The starting design is an antibody Fv against a glutaredoxin domain-containing protein from Aquificaceae. Every structure and binding effect described here is computed rather than measured.

Target: MKFLLVTQEVCPRCDRAKKLLREVQREVPFEWEEVDMYEMLDTFTYLGIATTPVLLLEDEDEDYTEEHILFMGELPRKWRLKEIIESYIEKYAEPEREAV

Starting design: VH: QVQLQQSGAELVKPGASVKLSCKASGYNFKKYYINWVRQRPEQGLEWIGWINAKNGDTQYNEKFKGKATLTTDTSSSTAYMQLSRLTSEDSAVYFCARSLGWTALDYWGQGTLVTVSA VL: DIVMTQSPATLSVTPGDRVSLSCRASQSIDKNLHWYQQKSHESPRLLIKYATTLMSGIPSRFSGSGSGSDFTLSINSVEPEDVGVYYCQNSFTAVLTFGAGTKLELK

Predicted structure:
């Protein structure tokens, strides 16, 4: 599973969000990548999103719903971001394959 | 159903080493850290260290550096702790517990009793 | 290392009492504080993470409060099954630390 940070150019909130995600990634193991808002315009329109940054849970089929949205706008403080990322990992993480 | 199953009780002599195991099931082993915690008789919890099951990175309590060595075998979803140069002060119950990095310990093993006796 | 100080060491209560257990960190840890319950002959159980978030399956009589360096675990009406030792644990740095625990016992 992977998270997407949707950003745009000249976006101080996006710059702070990237820095914060790098800090949290040292503390909680997860994968994320930056995506330009231009590449996500149809999704933003469908979900009614009018701001950046947006932190999403990646959907491999691109069937995004409101449940994929972790945050819109300024990301919260580090402890809260950790807690929310943990919750998404616990809810949507792949089950153990060896146990299947 | 996340489960951490620990190896059975150990009776060892002073100066020996012991290797404890913690077998994980019901979750993706490589996504989580395994922590080890000591509880001596009638005492509180002491954090020993954690290991990142994905890459083998470790962090130790300074008190246990040189005493404890943490490893994993990802193919068997098992974490190990080796305790070396055992003394009577090492007699305790040793727990393994899961965390998603530097966080809470959400699932615990049943504990392994280690008794160091002449 | 961040030192976690719990008080009191022992708390004797009657069922139905409202009780509060204190945990203090030697520096600000924001909300990186977690609470555990350990009953006799059992493994510890996570009750509350991030100072205030009650874990699934934990009775609603338990609650947590605090941020920074002062934290409280509250039980609004103690039940006999709540007997045990309660630990706080910091996760503000890579080095995790536990408090010494508060023993909750019946009078």
């Amino acid at each position: 599973m992977k998270f997407l940070l949707v950003t745009q150019e000249v976006c101080p909130r996006c710059d702070r969000a990237k820095k914060l995600l790098r800090e949290v990634q040292r503390e909680v193991p997860f994968e994320w990548e930056e995506v330009d808002m231009y590449e996500m315009l149809d999704t933003f329109t469908y979900l009614g999103i009018a701001t950046t940054p947006v932190l999403l849970l990646e959907d491999e089929d691109e069937d995004y719903t409101e449940e994929h949205i972790l945050f819109m706008g300024e990301l919260p403080r580090k402890w809260r971001l950790k807690e929310i990322i943990e919750s998404y990992i616990e809810k949507y993480a792949e089950p153990e394959r060896e146990a299947v | 159903q996340v489960q951490l199953q620990q190896s059975g009780a150990e009776l060892v002599k002073p100066g020996a080493s012991v290797k404890l195991s913690c077998k994980a099931s019901g979750y993706n082993f490589k996504k989580y850290y395994i922590n080890w915690v000591r509880q001596r008789p009638e005492q509180g919890l002491e954090w020993i260290g954690w290991i990142n099951a994905k890459n083998g990175d470790t962090q130790y309590n300074e008190k246990f550096k040189g005493k404890a060595t943490l490893t994993t075998d990802t193919s068997s979803s098992t974490a190990y702790m080796q305790l070396s140069r055992l003394t009577s002060e090492d007699s305790a119950v040793y727990f393994c517990a899961r965390s998603l990095g530097w966080t809470a310990l959400d699932y615990w093993g049943q504990g392994t009793l280690v008794t160091v006796s002449a | 290392d961040i030192v976690m100080t719990q008080s009191p060491a022992t708390l004797s209560v009657t069922p139905g009492d409202r009780v509060s257990l204190s945990c203090r960190a030697s520096q600000s840890i924001d909300k990186n504080l977690h609470w555990y319950q350990q009953k006799s002959h059992e493994s510890p159980r996570l009750l509350i993470k991030y100072a205030t978030t009650l874990m699934s399956g934990i009775p609603s009589r338990f609650s947590g409060s605090g941020s920074g360096s002062d934290f409280t675990l509250s039980i609004n009406s103690v039940e006999p099954e709540d007997v045990g030792v309660y630990y706080c644990q910091n996760s503000f740095t890579a080095v995790l630390t536990f408090g010494a625990g508060t023993k909750l016992e019946l009078k």

Binder residues carry H: or L: for the heavy or light chain, and unprefixed residues are the target's. Numbering is sequential along each chain.

Heavy CDR3 spans two stretches of the target, with H:Trp102 against Glu27 and H:Leu100 among Val28, Pro29, Glu86 and Ile89. The light chain meets the helix carrying Trp79, Lys82, Glu83 and Glu86. Salt bridges join H:Lys54 to Glu31 and L:Asp30 to Arg77.

## Step 1: H:Y32D + H:W102L + L:T53P

H:Tyr32 grazes Ile89 and Glu90, H:Trp102 hydrogen-bonds through its backbone to Glu27 and Lys82, and L:Thr53 hydrogen-bonds to Glu83. The prediction flags these swaps for a large possible affinity loss, so the starting design remains the parent. No reliable pose emerges. Proline cannot make threonine's side-chain bond, which may contribute.

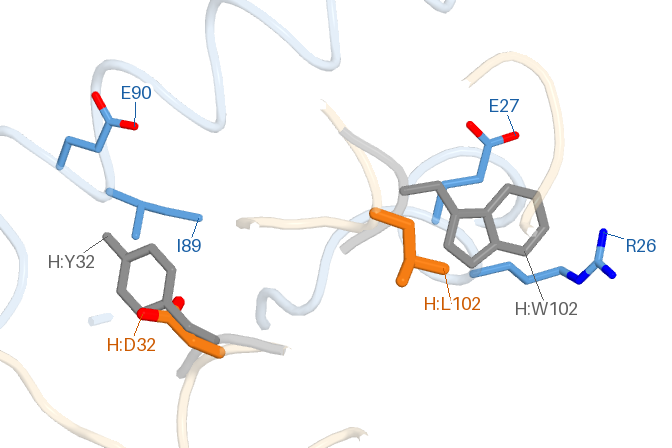
H:W102L and H:Y32D are overlaid on the parent's pose near Glu27, Ile89 and Glu90, with old side chains gray, new ones orange and target residues blue. The close-ups each come from a single predicted structure, whose polar contacts are dashed; the text goes by what most predictions agree on, which may be fewer bonds.

## Step 2: H:Y27V + H:Y33M + H:L100P

H:Tyr27 brushes Glu96, H:Tyr33 rests on Pro29, and H:Leu100 lies between that loop and the helix. Were the binder to take these swaps, the predicted result would be a severe loss of binding. The parent stays. The pose is uncertain, but proline could both remove packing and distort CDR3.

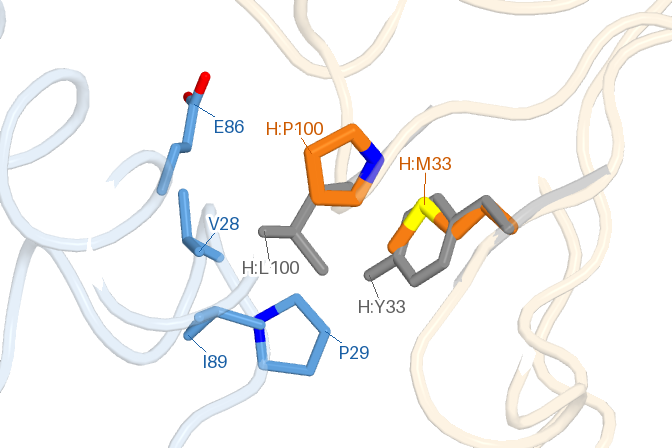
H:L100P and H:Y33M are overlaid on the parent's pose beside Val28, Pro29, Glu86 and Ile89.

## Step 3: H:G101K + H:T103W + L:K31F

H:Gly101 skims Glu27 and Pro29, H:Thr103 sits against Glu86, and L:Lys31 against Trp79. In the modelled complex, the variant binds far less favorably than the parent and is dropped. It cannot be placed reliably, though two much larger CDR3 side chains plausibly crowd the interface.

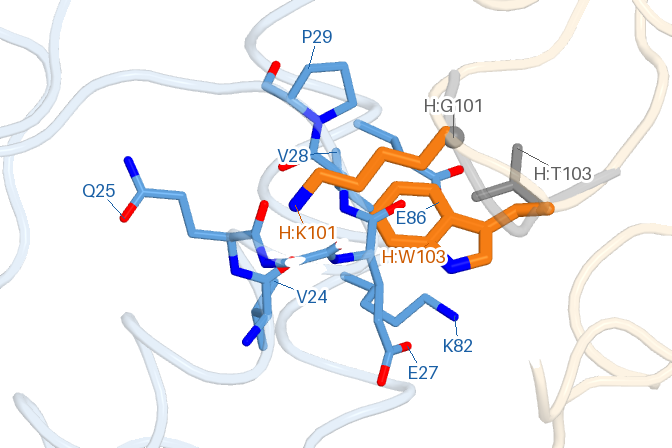
H:T103W and H:G101K are overlaid on the parent's pose near Glu27, Pro29, Lys82 and Glu86.

## Step 4: H:K31Y + H:D106K

H:Lys31 hardly reaches Met1 and Pro29, while H:Asp106 sits near the similarly charged Glu90. The pair is predicted to make a tighter binder, which becomes the parent. H:Tyr31 hydrogen-bonds to the Met1 backbone and leans on Ala93, and H:Lys106 lightly contacts Glu90. The gain may come from the new anchor, relief of charge repulsion, or both.

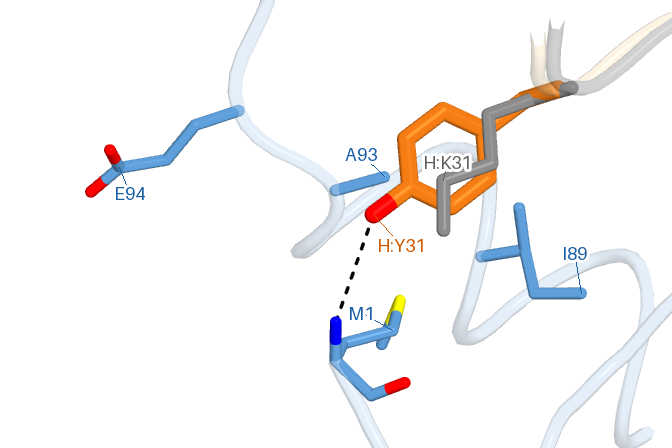
H:K31Y is shown with Met1, Ile89, Ala93 and Glu94.

## Step 5: H:N28D + H:Y32S + H:L100F

H:Asn28 hydrogen-bonds to the Glu94 backbone and lies against Pro95 and Glu96. H:Tyr32 grazes Ile89 and Glu90, and H:Leu100 spans loop and helix. The prediction flags these swaps as a possible no-op for affinity, and the parent stays.

H:Asp28 and H:Ser32 make only glancing contacts. H:Phe100 covers Glu86, Ile89 and Glu90, while H:Lys106 and H:Tyr107 also engage Glu90. Gains along the helix may offset losses elsewhere.

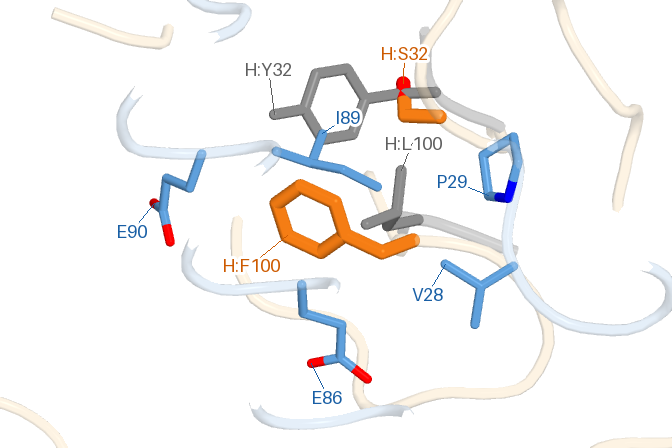
H:L100F and H:Y32S are shown with Pro29, Glu86, Ile89 and Glu90.

## Step 6: H:Y31R + H:L100K + L:Y50F

H:Tyr31 holds Met1 and Ala93, and H:Leu100 contacts Val28, Pro29, Glu86 and Ile89. L:Tyr50 lies on Trp79 and Glu83 and hydrogen-bonds to Glu86. Adopting these swaps would bring a large computed loss of binding, so the parent stays. With no dependable pose, a partly buried lysine and the missing L:Tyr50 hydroxyl are only candidate causes.

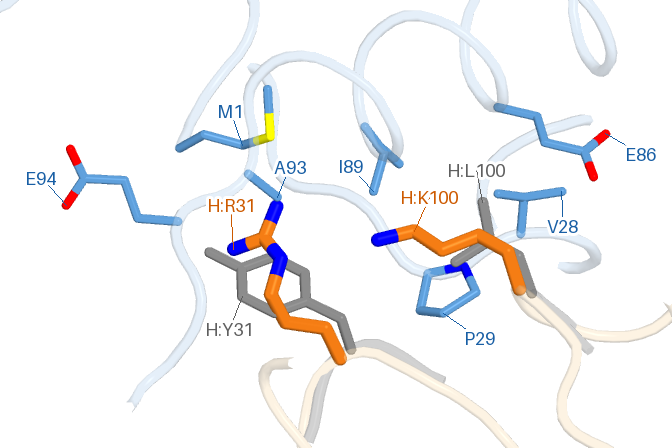
H:L100K and H:Y31R are overlaid on the parent's pose near Met1, Pro29, Ile89 and Ala93.

## Step 7: H:Y31V + H:G101I + H:W102H

H:Tyr31 bonds to Met1, H:Gly101 skims Glu27 and Pro29, and H:Trp102 engages Glu27 and Lys82. Modelled with the target, this variant binds much less favorably than the parent and is set aside. Its placement is unresolved. Valine lacks tyrosine's hydroxyl, and isoleucine may not fit where glycine does.

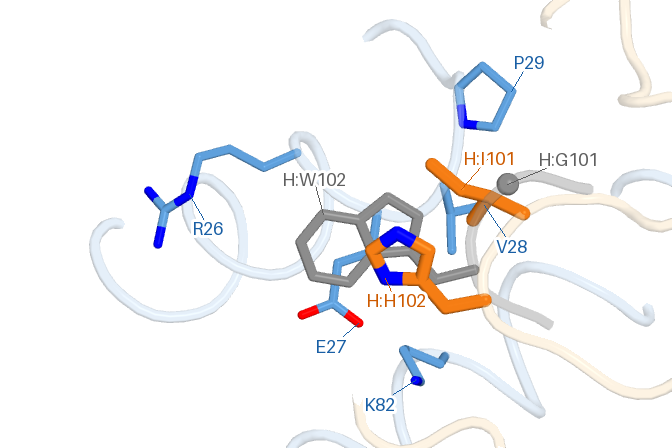
H:W102H and H:G101I are shown with Glu27, Pro29 and Lys82.

## Step 8: H:F29Y + H:A53L + L:N32D

H:Phe29 and H:Ala53 have no lasting target contact, while L:Asn32 hydrogen-bonds to Lys82. These swaps are expected to tighten binding, and all three pass into the new parent.

L:Asp32 forms a salt bridge with Lys82, despite lying near Glu27. Neither new heavy-chain residue steadily touches the target, yet H:Tyr31 gains Ile89, and H:Leu100 trades Val28 and Pro29 for Glu90. The salt bridge is a plausible cause, but its share is not isolated.

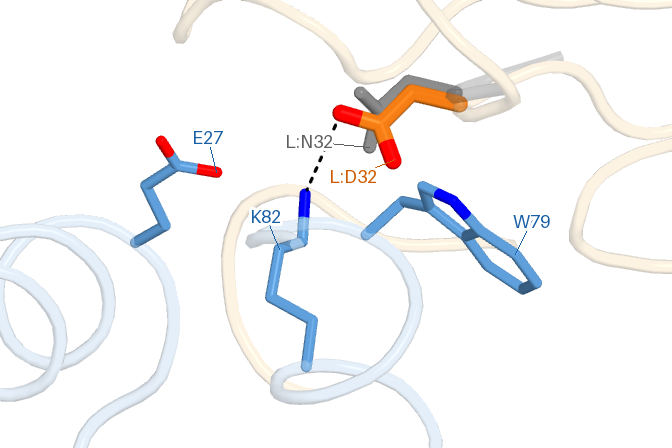
L:N32D is shown with Glu27, Trp79 and Lys82.

## Step 9: H:G26Y + H:L100N + L:Y50D

H:Gly26 makes no regular contact. H:Leu100 covers Glu86, Ile89 and Glu90, and L:Tyr50 covers Trp79, Glu83 and Glu86. The computed flag is a possible steep drop in affinity, and the parent stands. No trustworthy pose results, but the swaps probably strip packing from the helix and put a negative charge beside its glutamates.

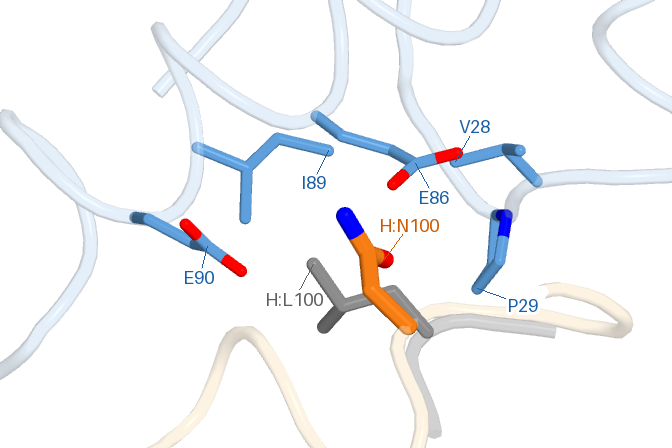
H:L100N is overlaid on the parent's pose near Glu86, Ile89 and Glu90.

## Step 10: H:Y29F + H:Y31D + L:D32S

H:Tyr29 has no steady partner, H:Tyr31 contacts Met1, Ile89 and Ala93, and L:Asp32 pairs with Lys82. Were these swaps adopted, predicted binding would weaken, so the parent is kept.

H:Phe29 brushes Ala93 and Glu94, H:Asp31 rests on Pro29, and L:Ser32 only grazes Trp79. Lys82 loses both its salt bridge and its bond to the L:Ser91 backbone. Releasing two anchoring sites likely explains the decline.

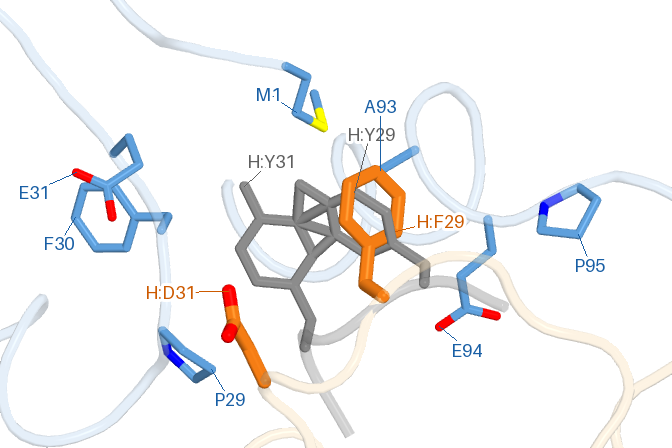
H:Y31D and H:Y29F are shown with Met1, Pro29, Ala93 and Glu94.

## Step 11: H:Y29F + H:A104P

Neither H:Tyr29 nor H:Ala104 consistently touches the target. In the modelled complex, the variant binds less favorably than the parent and is dropped. H:Phe29 gains no steady contact, and H:Pro104 just reaches Glu86. The contacts do not explain the loss.

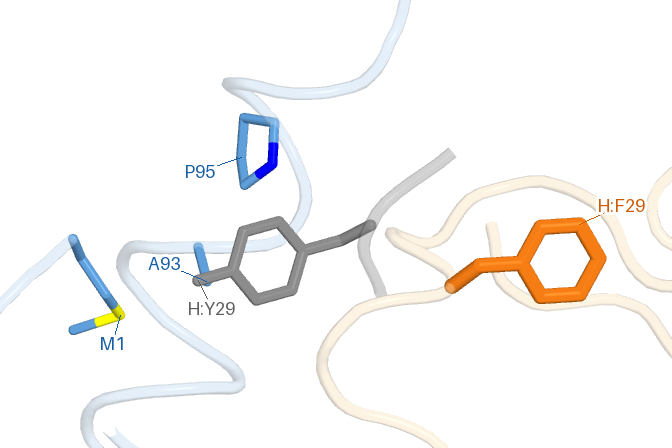
H:Y29F is shown with Met1, Ala93 and Pro95.

## Step 12: H:Y29F + H:Y31Q + H:W102G

H:Tyr29 lacks a stable contact, H:Tyr31 holds Met1, Ile89 and Ala93, and H:Trp102 lies on Glu27. The swaps are predicted to make a looser binder, leaving the parent in place.

H:Gln31 keeps Ile89 but bonds to the Pro29 backbone instead of Met1. H:Gly102 preserves the backbone bonds to Glu27 and Lys82 without the packing. H:Lys106 loses a salt bridge to Glu90. These losses seem to outweigh a new bond from the L:Phe92 backbone to Lys78 and the separation of L:Asp32 from Glu27.

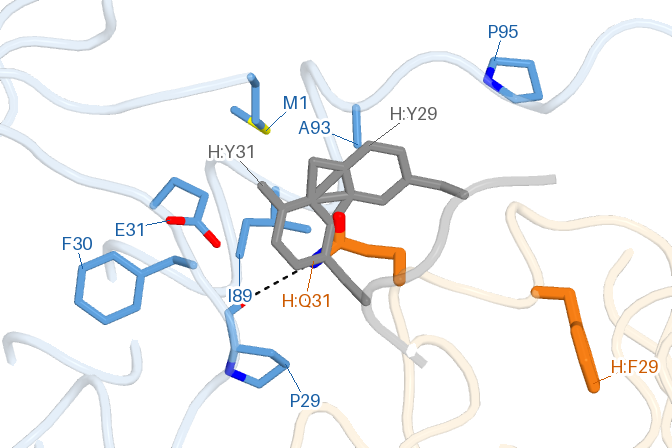
H:Y31Q and H:Y29F are shown with Met1, Pro29, Ile89 and Ala93.

## Step 13: H:Y31W + L:K31E

H:Tyr31 bonds to the Met1 backbone, and L:Lys31 rests on Trp79. The prediction flags a possible affinity loss, and the parent stays. L:Glu31 keeps the Trp79 contact, but H:Trp31 moves onto Pro29, Phe30 and Glu31. H:Tyr29 now engages Met1, Pro29 and Ile89, while H:Leu100 loses Glu90. Tryptophan may fit tyrosine's site poorly, though the charge reversal could also matter.

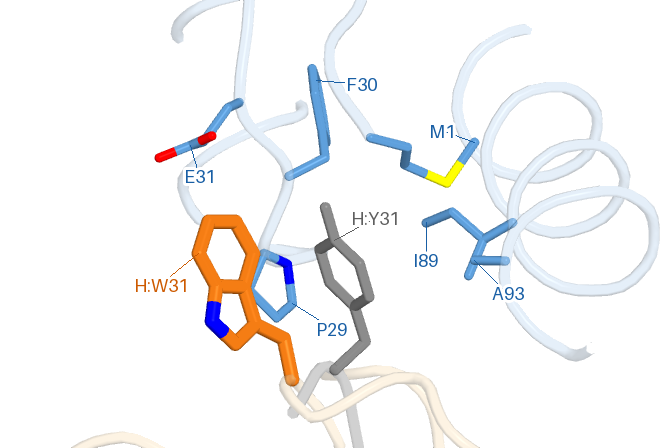
H:Y31W is shown with Met1, Pro29, Phe30 and Glu31.

## Step 14: H:Y27M + L:S91E

H:Tyr27 brushes Glu94 and Glu96, and the L:Ser91 backbone hydrogen-bonds to Lys82. Taking on this pair would sharply reduce predicted binding, so it is not kept. H:Met27 has no steady contact, and L:Glu91 forms a salt bridge with Lys82 close to Glu27. With L:Asp32 already there, another carboxylate may cost more in repulsion and lost hydration than it returns.

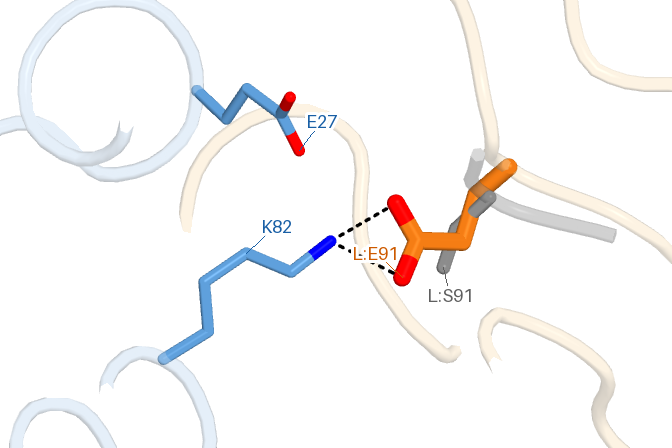
L:S91E is shown with Glu27 and Lys82.

## Step 15: H:N28M + H:W102H

H:Asn28 grazes Pro95, and H:Trp102 engages Glu27 and Lys82. In the computed complex, the variant binds far less favorably than the parent and is rejected. H:His102 retains the same contacts, and H:Met28 skims Glu94 and Glu96. However, H:Tyr31 loses its Met1 bond and its packing against Ile89 and Ala93, which suggests an indirect effect of one or both swaps.

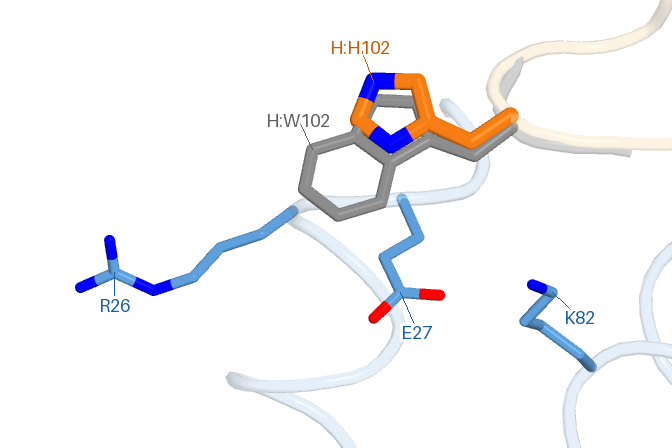
H:W102H is shown with Arg26, Glu27 and Lys82.

## What this target wants

The best design comes from step 8 and carries H:F29Y + H:K31Y + H:A53L + H:D106K + L:N32D. It is predicted to bind far better than the start, with a confidently modelled interface.

Final design: VH: QVQLQQSGAELVKPGASVKLSCKASGYNYKYYYINWVRQRPEQGLEWIGWINLKNGDTQYNEKFKGKATLTTDTSSSTAYMQLSRLTSEDSAVYFCARSLGWTALKYWGQGTLVTVSA VL: DIVMTQSPATLSVTPGDRVSLSCRASQSIDKDLHWYQQKSHESPRLLIKYATTLMSGIPSRFSGSGSGSDFTLSINSVEPEDVGVYYCQNSFTAVLTFGAGTKLELK

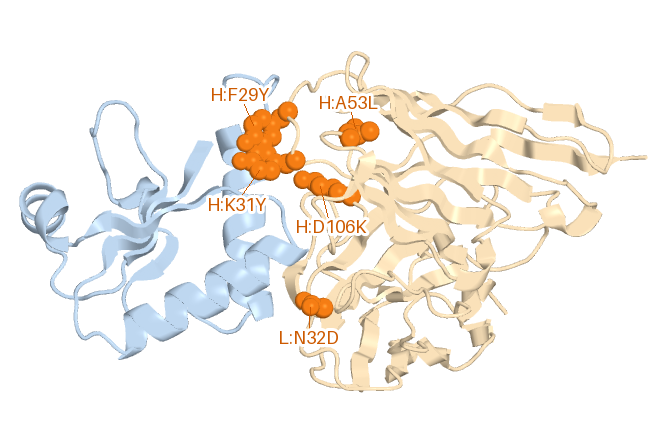
The final complex shows the target in pale blue and the binder in pale orange, with side chains changed from the start as orange spheres.

The predictions favor matched charges: H:Lys106 with Glu90, H:Arg98 with Glu94, L:Asp30 with Arg77, and L:Asp32 with Lys82. They also favor tyrosines that both pack and hydrogen-bond, namely H:Tyr31 at Met1, Ile89 and Ala93, and L:Tyr50 at Trp79, Glu83 and Glu86. In heavy CDR3, they favor a hydrophobic residue at H:100, leucine or perhaps phenylalanine, followed by H:Gly101 and H:Trp102, whose backbone holds Glu27 and Lys82.

The predictions argue against proline or polar residues at H:100, bulk at H:101 or H:103, replacing H:Tyr31 or H:Trp102, and a second binder carboxylate beside Lys82. Every step combines swaps, so each of these preferences remains an inference.